The surface we are looking at belongs to a bacterial protein with a polymerase nucleotidyl transferase domain. It offered a nanobody several kinds of chemistry side by side: an acidic loop, a stretch of beta strands, and helices bearing aromatic side chains. All the structures here were computed, so please take every effect on binding as a prediction rather than a measurement.

Here is the target: MVERIKLTELLKEFRTGLETVYGSQLKGLYLFGSYARGEQDEESDVDMLVVVNDFESYYAEIHRTGQLMSDLSLKYSVTLCEVFIKEADWRHGDTPFLMNVRSEAIAA

And here is the starting nanobody: EVQLVESGGGLVQPGGSLRLSCAASGFTFSWRAMSWVRQAPGKGLEWIGRIDKDGSTNYNPSLESLVTISRDNSKNTLYLQMNSLRAEDTATYYCARVLDYGRGSPDIYALGVWGQGTTVTVSS

Modelled complex:
Amino acid sequence: MVERIKLTELLKEFRTGLETVYGSQLKGLYLFGSYARGEQDEESDVDMLVVVNDFESYYAEIHRTGQLMSDLSLKYSVTLCEVFIKEADWRHGDTPFLMNVRSEAIAA
Amino acid sequence: EVQLVESGGGLVQPGGSLRLSCAASGFTFSWRAMSWVRQAPGKGLEWIGRIDKDGSTNYNPSLESLVTISRDNSKNTLYLQMNSLRAEDTATYYCARVLDYGRGSPDIYALGVWGQGTTVTVSS
């Protein structure tokens, strides 16, 4: 579990790291899940939605950010989890997952 | 540190069977739903199925007759049993932990922690 002040620091570093990887292709970054709702416990993930303009392969994006994710998870002693989504799908998708995320998401 | 490590991949003949394992560490395995996905060369990710905390399973309908997902909470291990393997089952197989969002979504958007994968090659 991470305190609110350290969570803010984590999210700033994550955004900076993602901006290095994606530049202008990074279209949004949102906290969701238990940390966004204030319901986190000792084993809760820090769940982040990473909105990118476009990509070909979901796993390639996971791999591209793997070192950043590992480094921050270690530094802050949490499991940082990312979900990639294309900007168009984030704006227009109507899956139950996306509707739930939009209802609680906090811009990071 | 949360880790998922797949193993058991390799070369098999058509019609063969294979059991993949995923060793989990760094979290309370019995509290989390788990999933398998695969990626064939040159193709997108294909969701195989998930197993919930209580052992109940949900499968990709196109693969349901070919695969069985199980878990052993005492060994922190997730399994994928595959039978009657075909050349089209050649892929890298990944285990993944379902997001603690609390919803049993059957797609890759609900997966937050991934293993490095294990490769299965089905060739005569």

Numbering runs sequentially along each chain, without an antibody scheme. At the start, the binder's CDR1 faced Glu43 and Asp45 of the acidic loop, its CDR3 reached target Phe32 and Phe97, and its framework rested on target Tyr58 and Tyr59. Each mutant was compared with its parent, the best design up to that point.

## L99T

Placing L99T in CDR3 lowered predicted affinity, so the starting design remained the parent. Binder Leu99 had lain against the rings of target Phe32 and Phe97. Threonine is shorter and carries a hydroxyl, which probably made it a poor partner for such greasy neighbours. The mutant could not be placed reliably on the target, so that reading rests on the parent alone.

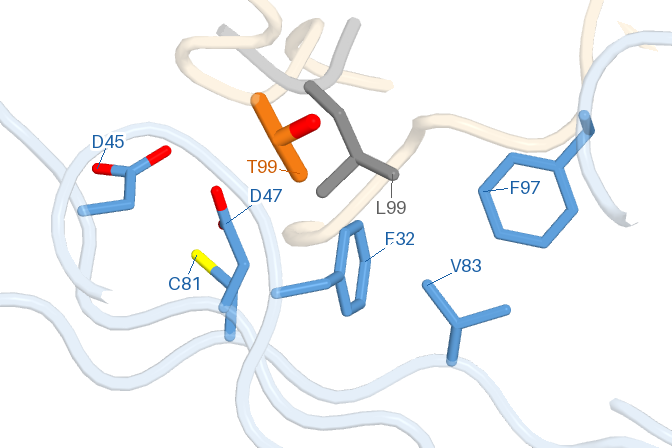
L99T is shown with the old side chain in gray, the new one in orange, and target residues including Phe32, Cys81 and Phe97 in blue. The close-ups each come from a single predicted structure, whose polar contacts are dashed; the text follows the consensus of the predictions, so the two can differ.

## Y101L/R103Y

The CDR3 pair Y101L/R103Y was predicted to boost binding, and this mutant became the parent. Binder Tyr101 had touched target Phe32, Gly33, Phe97, Asn100 and Glu104, with hydrogen bonds to the backbone of Asn100 and Val101. The smaller Leu101 kept the phenylalanine contacts and used its own backbone to hydrogen-bond to target Arg37.

Meanwhile, binder Arg103 had lacked a lasting partner, whereas Tyr103 settled against target Asn100 and Glu104 and hydrogen-bonded to the glutamate. The loop seemed to have shared out the work more effectively, but because the mutations came together, we cannot credit either alone.

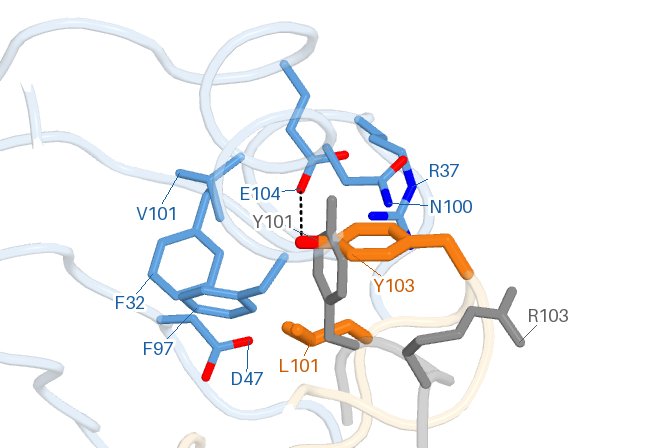
Y101L/R103Y is drawn among target Phe32, Arg37, Phe97, Asn100 and Glu104.

## V113S

With V113S, at the end of CDR3, the modelled interface deteriorated, and the valine stayed. Binder Val113 had only grazed target Thr79 and Cys81, and serine still brushed Cys81. The larger changes lay elsewhere. Binder Val2, Thr28 and Trp114 lost their respective contacts with target Thr79, Glu43 and Tyr59, while binder Gln39 and Tyr109 found new partners. Perhaps the valine helped set the angle at which the whole nanobody sat.

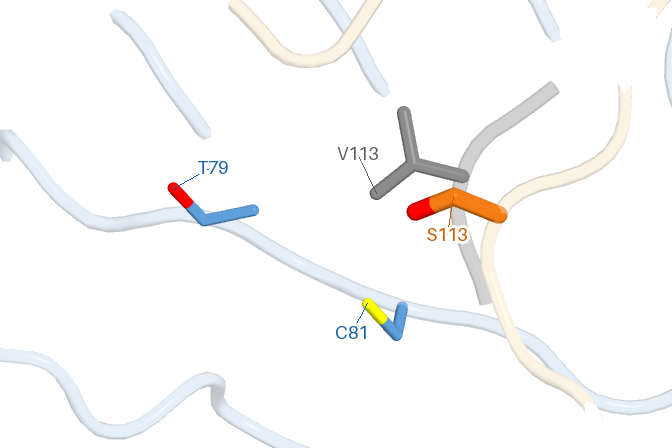
V113S appears beside target Thr79 and Cys81.

## G112Y

Next door in CDR3, G112Y was predicted to destabilize the complex severely and was dropped. Binder Gly112 had skimmed Cys81 and Glu82 on a target strand. No trustworthy arrangement emerged for the tyrosine mutant, but a ring may simply have had no room there. Glycine also permits backbone angles that other residues resist, and the loop may have needed them.

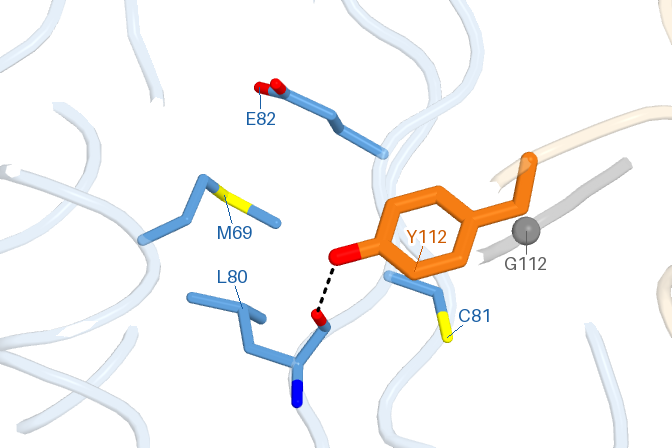
G112Y is shown with target Met69, Leu80, Cys81 and Glu82.

## Y103W/G112Y

Predicted affinity was far lower for Y103W/G112Y, and the parent was kept. The parent had held binder Tyr103 against target Asn100 and Glu104, with binder Gly112 close to the strand, but the mutant's position was too uncertain for its contacts to be read. Since G112Y alone had done similar harm, it could account for this result, which told us little about the tryptophan.

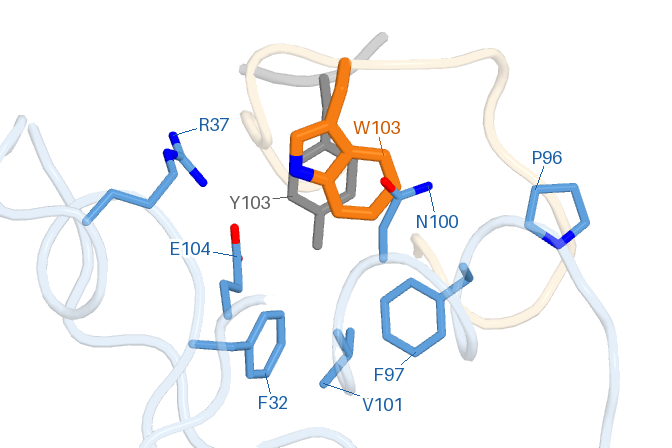
The Y103W mutation of this pair is drawn near target Phe97, Asn100, Val101 and Glu104.

## Y103W

On its own, Y103W was predicted to be advantageous, and it was carried forward. Binder Trp103 preserved the tyrosine's contacts with target Asn100 and Glu104, including a hydrogen bond to the latter, and extended to target Phe97 and Val101. An indole offers a broader nonpolar face while still donating a hydrogen bond, which plausibly suited this partly greasy, partly polar helix. Notice that pairing it with G112Y had completely hidden the benefit.

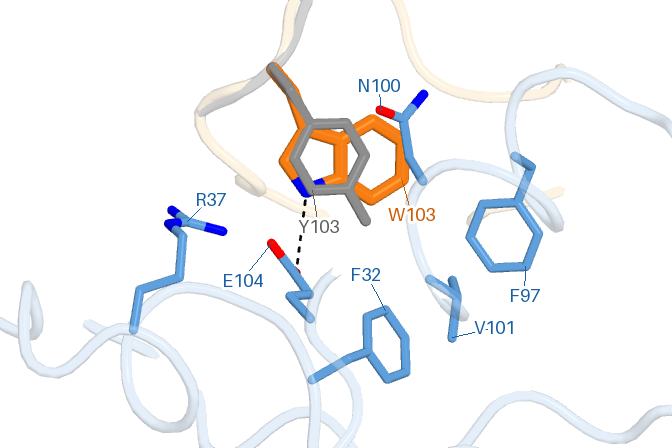
Y103W is seen with target Phe32, Arg37, Phe97, Asn100, Val101 and Glu104.

## W31K

Over in CDR1, W31K raised predicted affinity and joined the parent. Binder Trp31 had leaned on target Glu43, and Lys31 formed a salt bridge with that same residue. A large ring has little to offer a carboxylate, whereas a flexible, positively charged side chain can reach out and pair with it. On this acidic loop, complementary charge apparently counted for more than bulk.

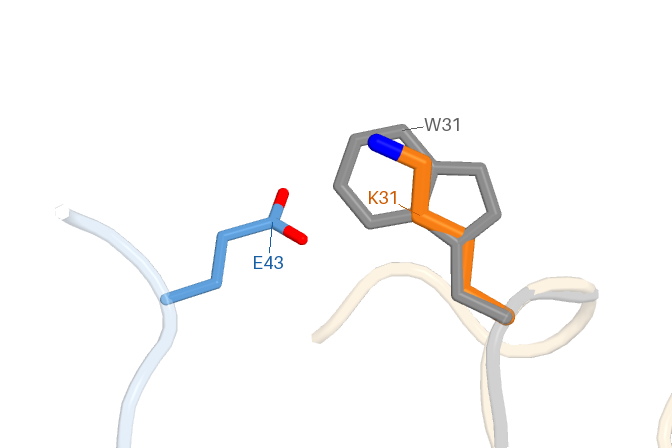
W31K is shown next to target Glu43.

## D107V

The CDR3 mutation D107V was predicted to diminish binding sharply, so the aspartate was retained. Binder Asp107 had rested against target Phe97. You might expect valine to suit an aromatic neighbour, yet it made no persistent contact with the target, and binder Ala110 lost its hold on Phe97 too. One possibility is that the aspartate supported a loop shape that presented both residues to the ring.

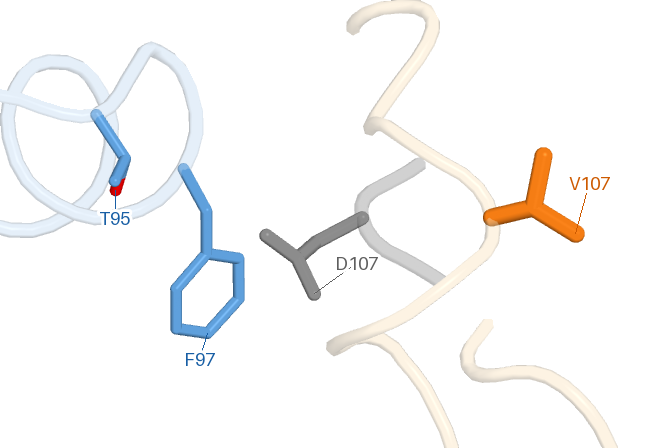
D107V appears with target Thr95 and Phe97.

## R32K

Predicted affinity was lower with R32K in CDR1, and the parent stood. Binder Arg32 had formed a salt bridge with target Asp45. Lysine carried the same charge but lost that bridge and made only glancing contact with target Glu43. A new hydrogen bond from binder Gln39 to target Ser57 did not make up the difference. Arginine's longer reach and flat guanidinium group probably mattered here.

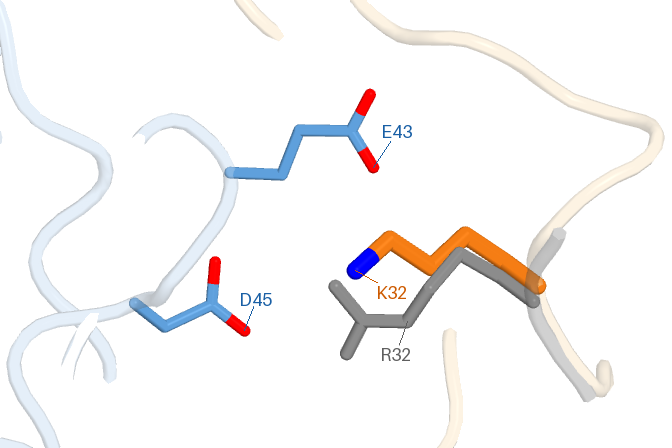
R32K is drawn alongside target Glu43 and Asp45.

## L99V

Back in CDR3, L99V was predicted to be highly damaging and was not kept. In this parent, binder Leu99 touched target Phe32 and Cys81, while valine reached only Phe32. Binder Leu101 also parted from target Asp47, binder Trp103 left target Val101, and the backbone of binder Gly115 lost its hydrogen bond to target Tyr59. Like threonine, valine is short and branches near the backbone, so this site appeared to need leucine's shape as well as its nonpolar character.

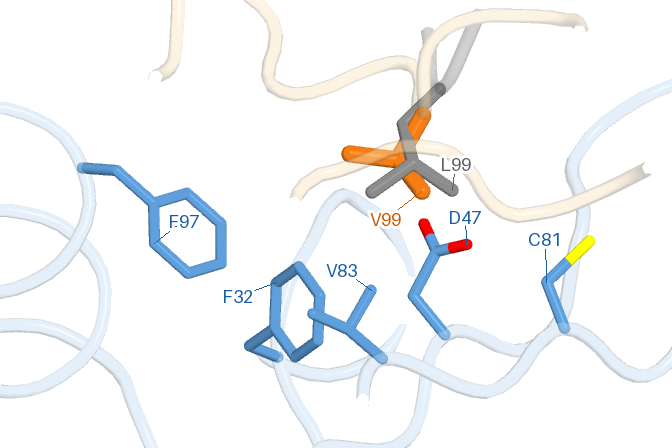
L99V is shown among target Phe32, Asp47, Cys81, Val83 and Phe97.

## T28K

T28K, in CDR1, was predicted to be tolerated, with essentially no change in affinity, and the parent kept its threonine. Binder Thr28 had hydrogen-bonded to target Glu43, and Lys28 lay against that glutamate and formed a salt bridge. Why no gain? The lysine replaced a useful polar contact, and binder Lys31 already paired with Glu43, so more positive charge may have had little to add.

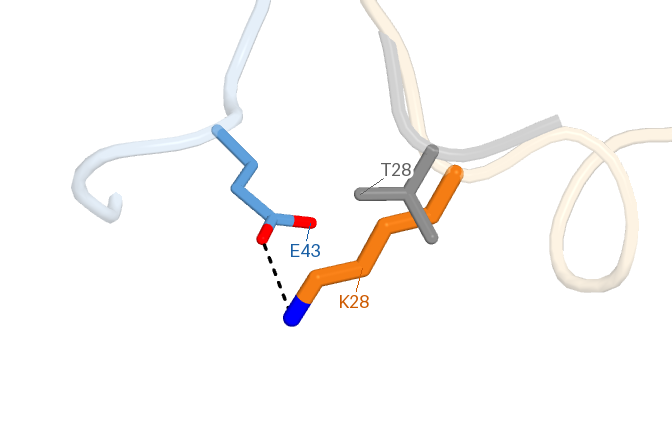
T28K is pictured with target Glu43.

## L111I

The modelled interface deteriorated with L111I in CDR3, and the mutation was set aside. Both side chains made only faint contact with target Glu82 and Val83, so the local contacts did not explain the result. Elsewhere, binder Tyr109 gained target Val83 and Phe97, while binder Leu99, Leu101 and Asp107 lost target Cys81, Asp47 and Phe97, respectively. Moving the branch closer to the backbone may have shifted the loop.

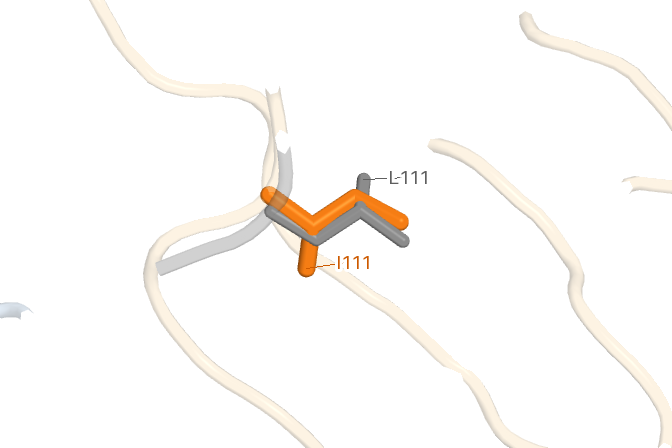
L111I is shown with no target residue near enough to be drawn.

## K31F

In CDR1, K31F was predicted to destabilize the complex, and the lysine remained. The salt bridge from binder Lys31 to target Glu43 disappeared, and phenylalanine found no stable contact in its place. Both aromatic residues seen at this position had now fared worse than lysine, supporting the inference that its charge was what helped.

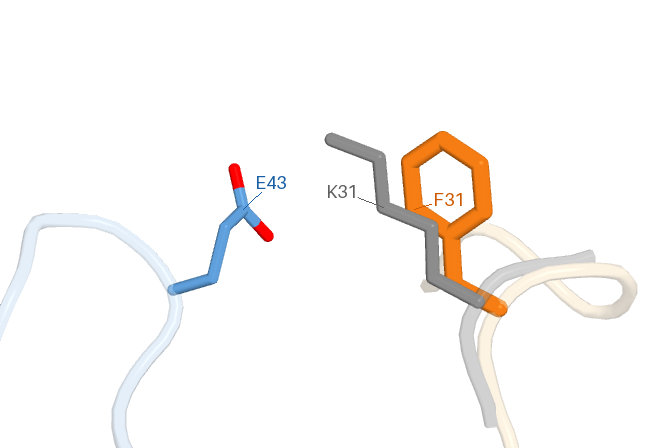
K31F appears beside target Glu43.

## G112M

Predicted affinity fell steeply with G112M in CDR3, leaving the parent unchanged. Where binder Gly112 had lightly met target Cys81 and Glu82, methionine gave no dependable model of the complex. A flexible chain had thus run into trouble just as the tyrosine ring had. Either tight space or a need for glycine's backbone freedom would fit both results.

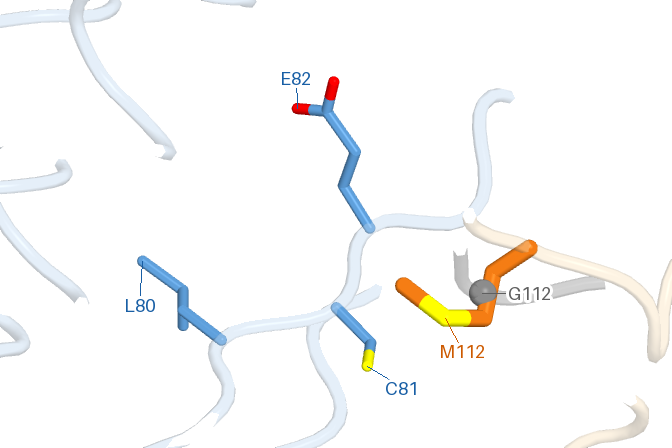
G112M is drawn with target Leu80, Cys81 and Glu82.

## R32Y

The CDR1 mutation R32Y was predicted to diminish binding greatly and was discarded. Binder Arg32 gave up its salt bridge to target Asp45, and the tyrosine merely brushed target Glu43. Binder Gln39 again gained a hydrogen bond to target Ser57, while binder Leu101 lost contact with target Asp47. The penalty exceeded that of lysine, perhaps because tyrosine also removed the positive charge facing the acidic loop.

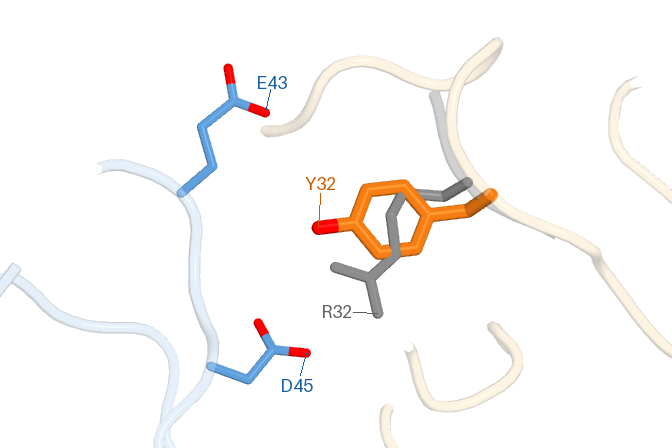
R32Y is seen near target Glu43 and Asp45.

## L101G

L101G, in CDR3, left predicted affinity about the same, and the parent kept its leucine. Binder Leu101 had contacted target Phe32 and Asp47 and made a backbone hydrogen bond to target Arg37, which glycine only just reached. Around it, binder Leu99 traded target Cys81 for Phe97, binder Tyr109 gained target Tyr58, and binder Asp107 and Ala110 left Phe97. The loop may have compensated by repacking, a reminder that a well-connected side chain can still be dispensable.

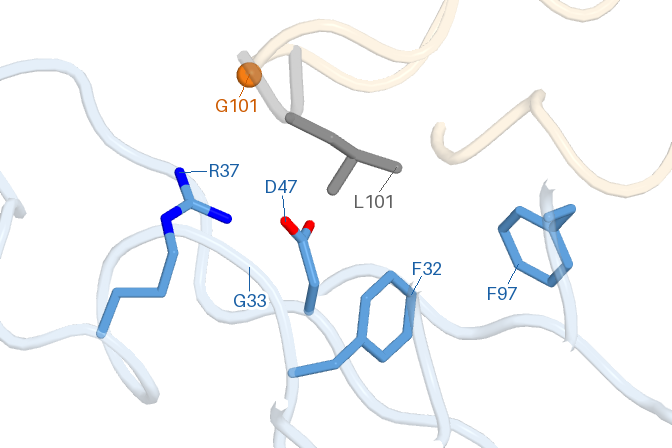
L101G is shown among target Phe32, Gly33, Arg37, Asp47 and Phe97.

## What the predictions favored

The best design overall carried W31K/Y101L/R103W. Its predicted affinity was far higher than that of the start, and its interface was modelled with confidence.

Here is its sequence: EVQLVESGGGLVQPGGSLRLSCAASGFTFSKRAMSWVRQAPGKGLEWIGRIDKDGSTNYNPSLESLVTISRDNSKNTLYLQMNSLRAEDTATYYCARVLDLGWGSPDIYALGVWGQGTTVTVSS

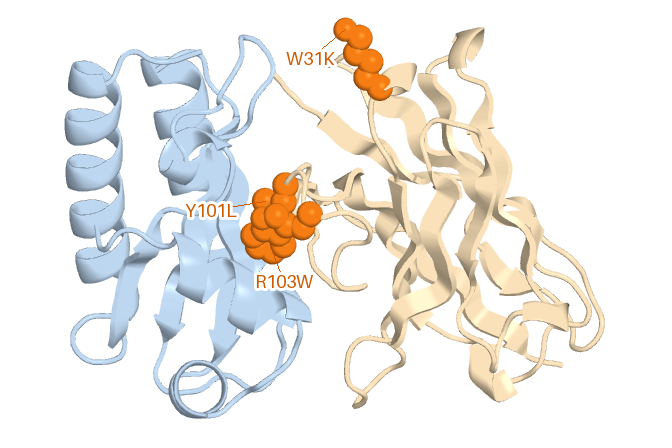
The whole complex is shown with the target in pale blue, the binder in pale orange, and the side chains of W31K/Y101L/R103W as orange spheres.

So what did this target want from a binder? At the acidic loop, the predictions favored well-placed positive charge: binder Lys31 for target Glu43, and specifically arginine at binder position 32 for target Asp45. Binder Arg97 also bridged to Asp45, and framework Leu45, Tyr94 and Trp114 covered the patch around target Tyr58 and Tyr59, though none of those was varied.

Around target Phe32 and Phe97, the predictions favored leucine at binder position 99 and tryptophan at 103, whose ring spread over target Asn100, Val101 and Glu104. They also favored keeping binder Asp107, Leu111, Gly112 and Val113, which may have shaped or seated CDR3 despite their modest contacts. Binder positions 28 and 101 allowed some latitude.

The changes to avoid in the binder, by these predictions, were aromatic rings at 31 or 32, short branched side chains at 99, valine at 107, and bulk in place of Gly112.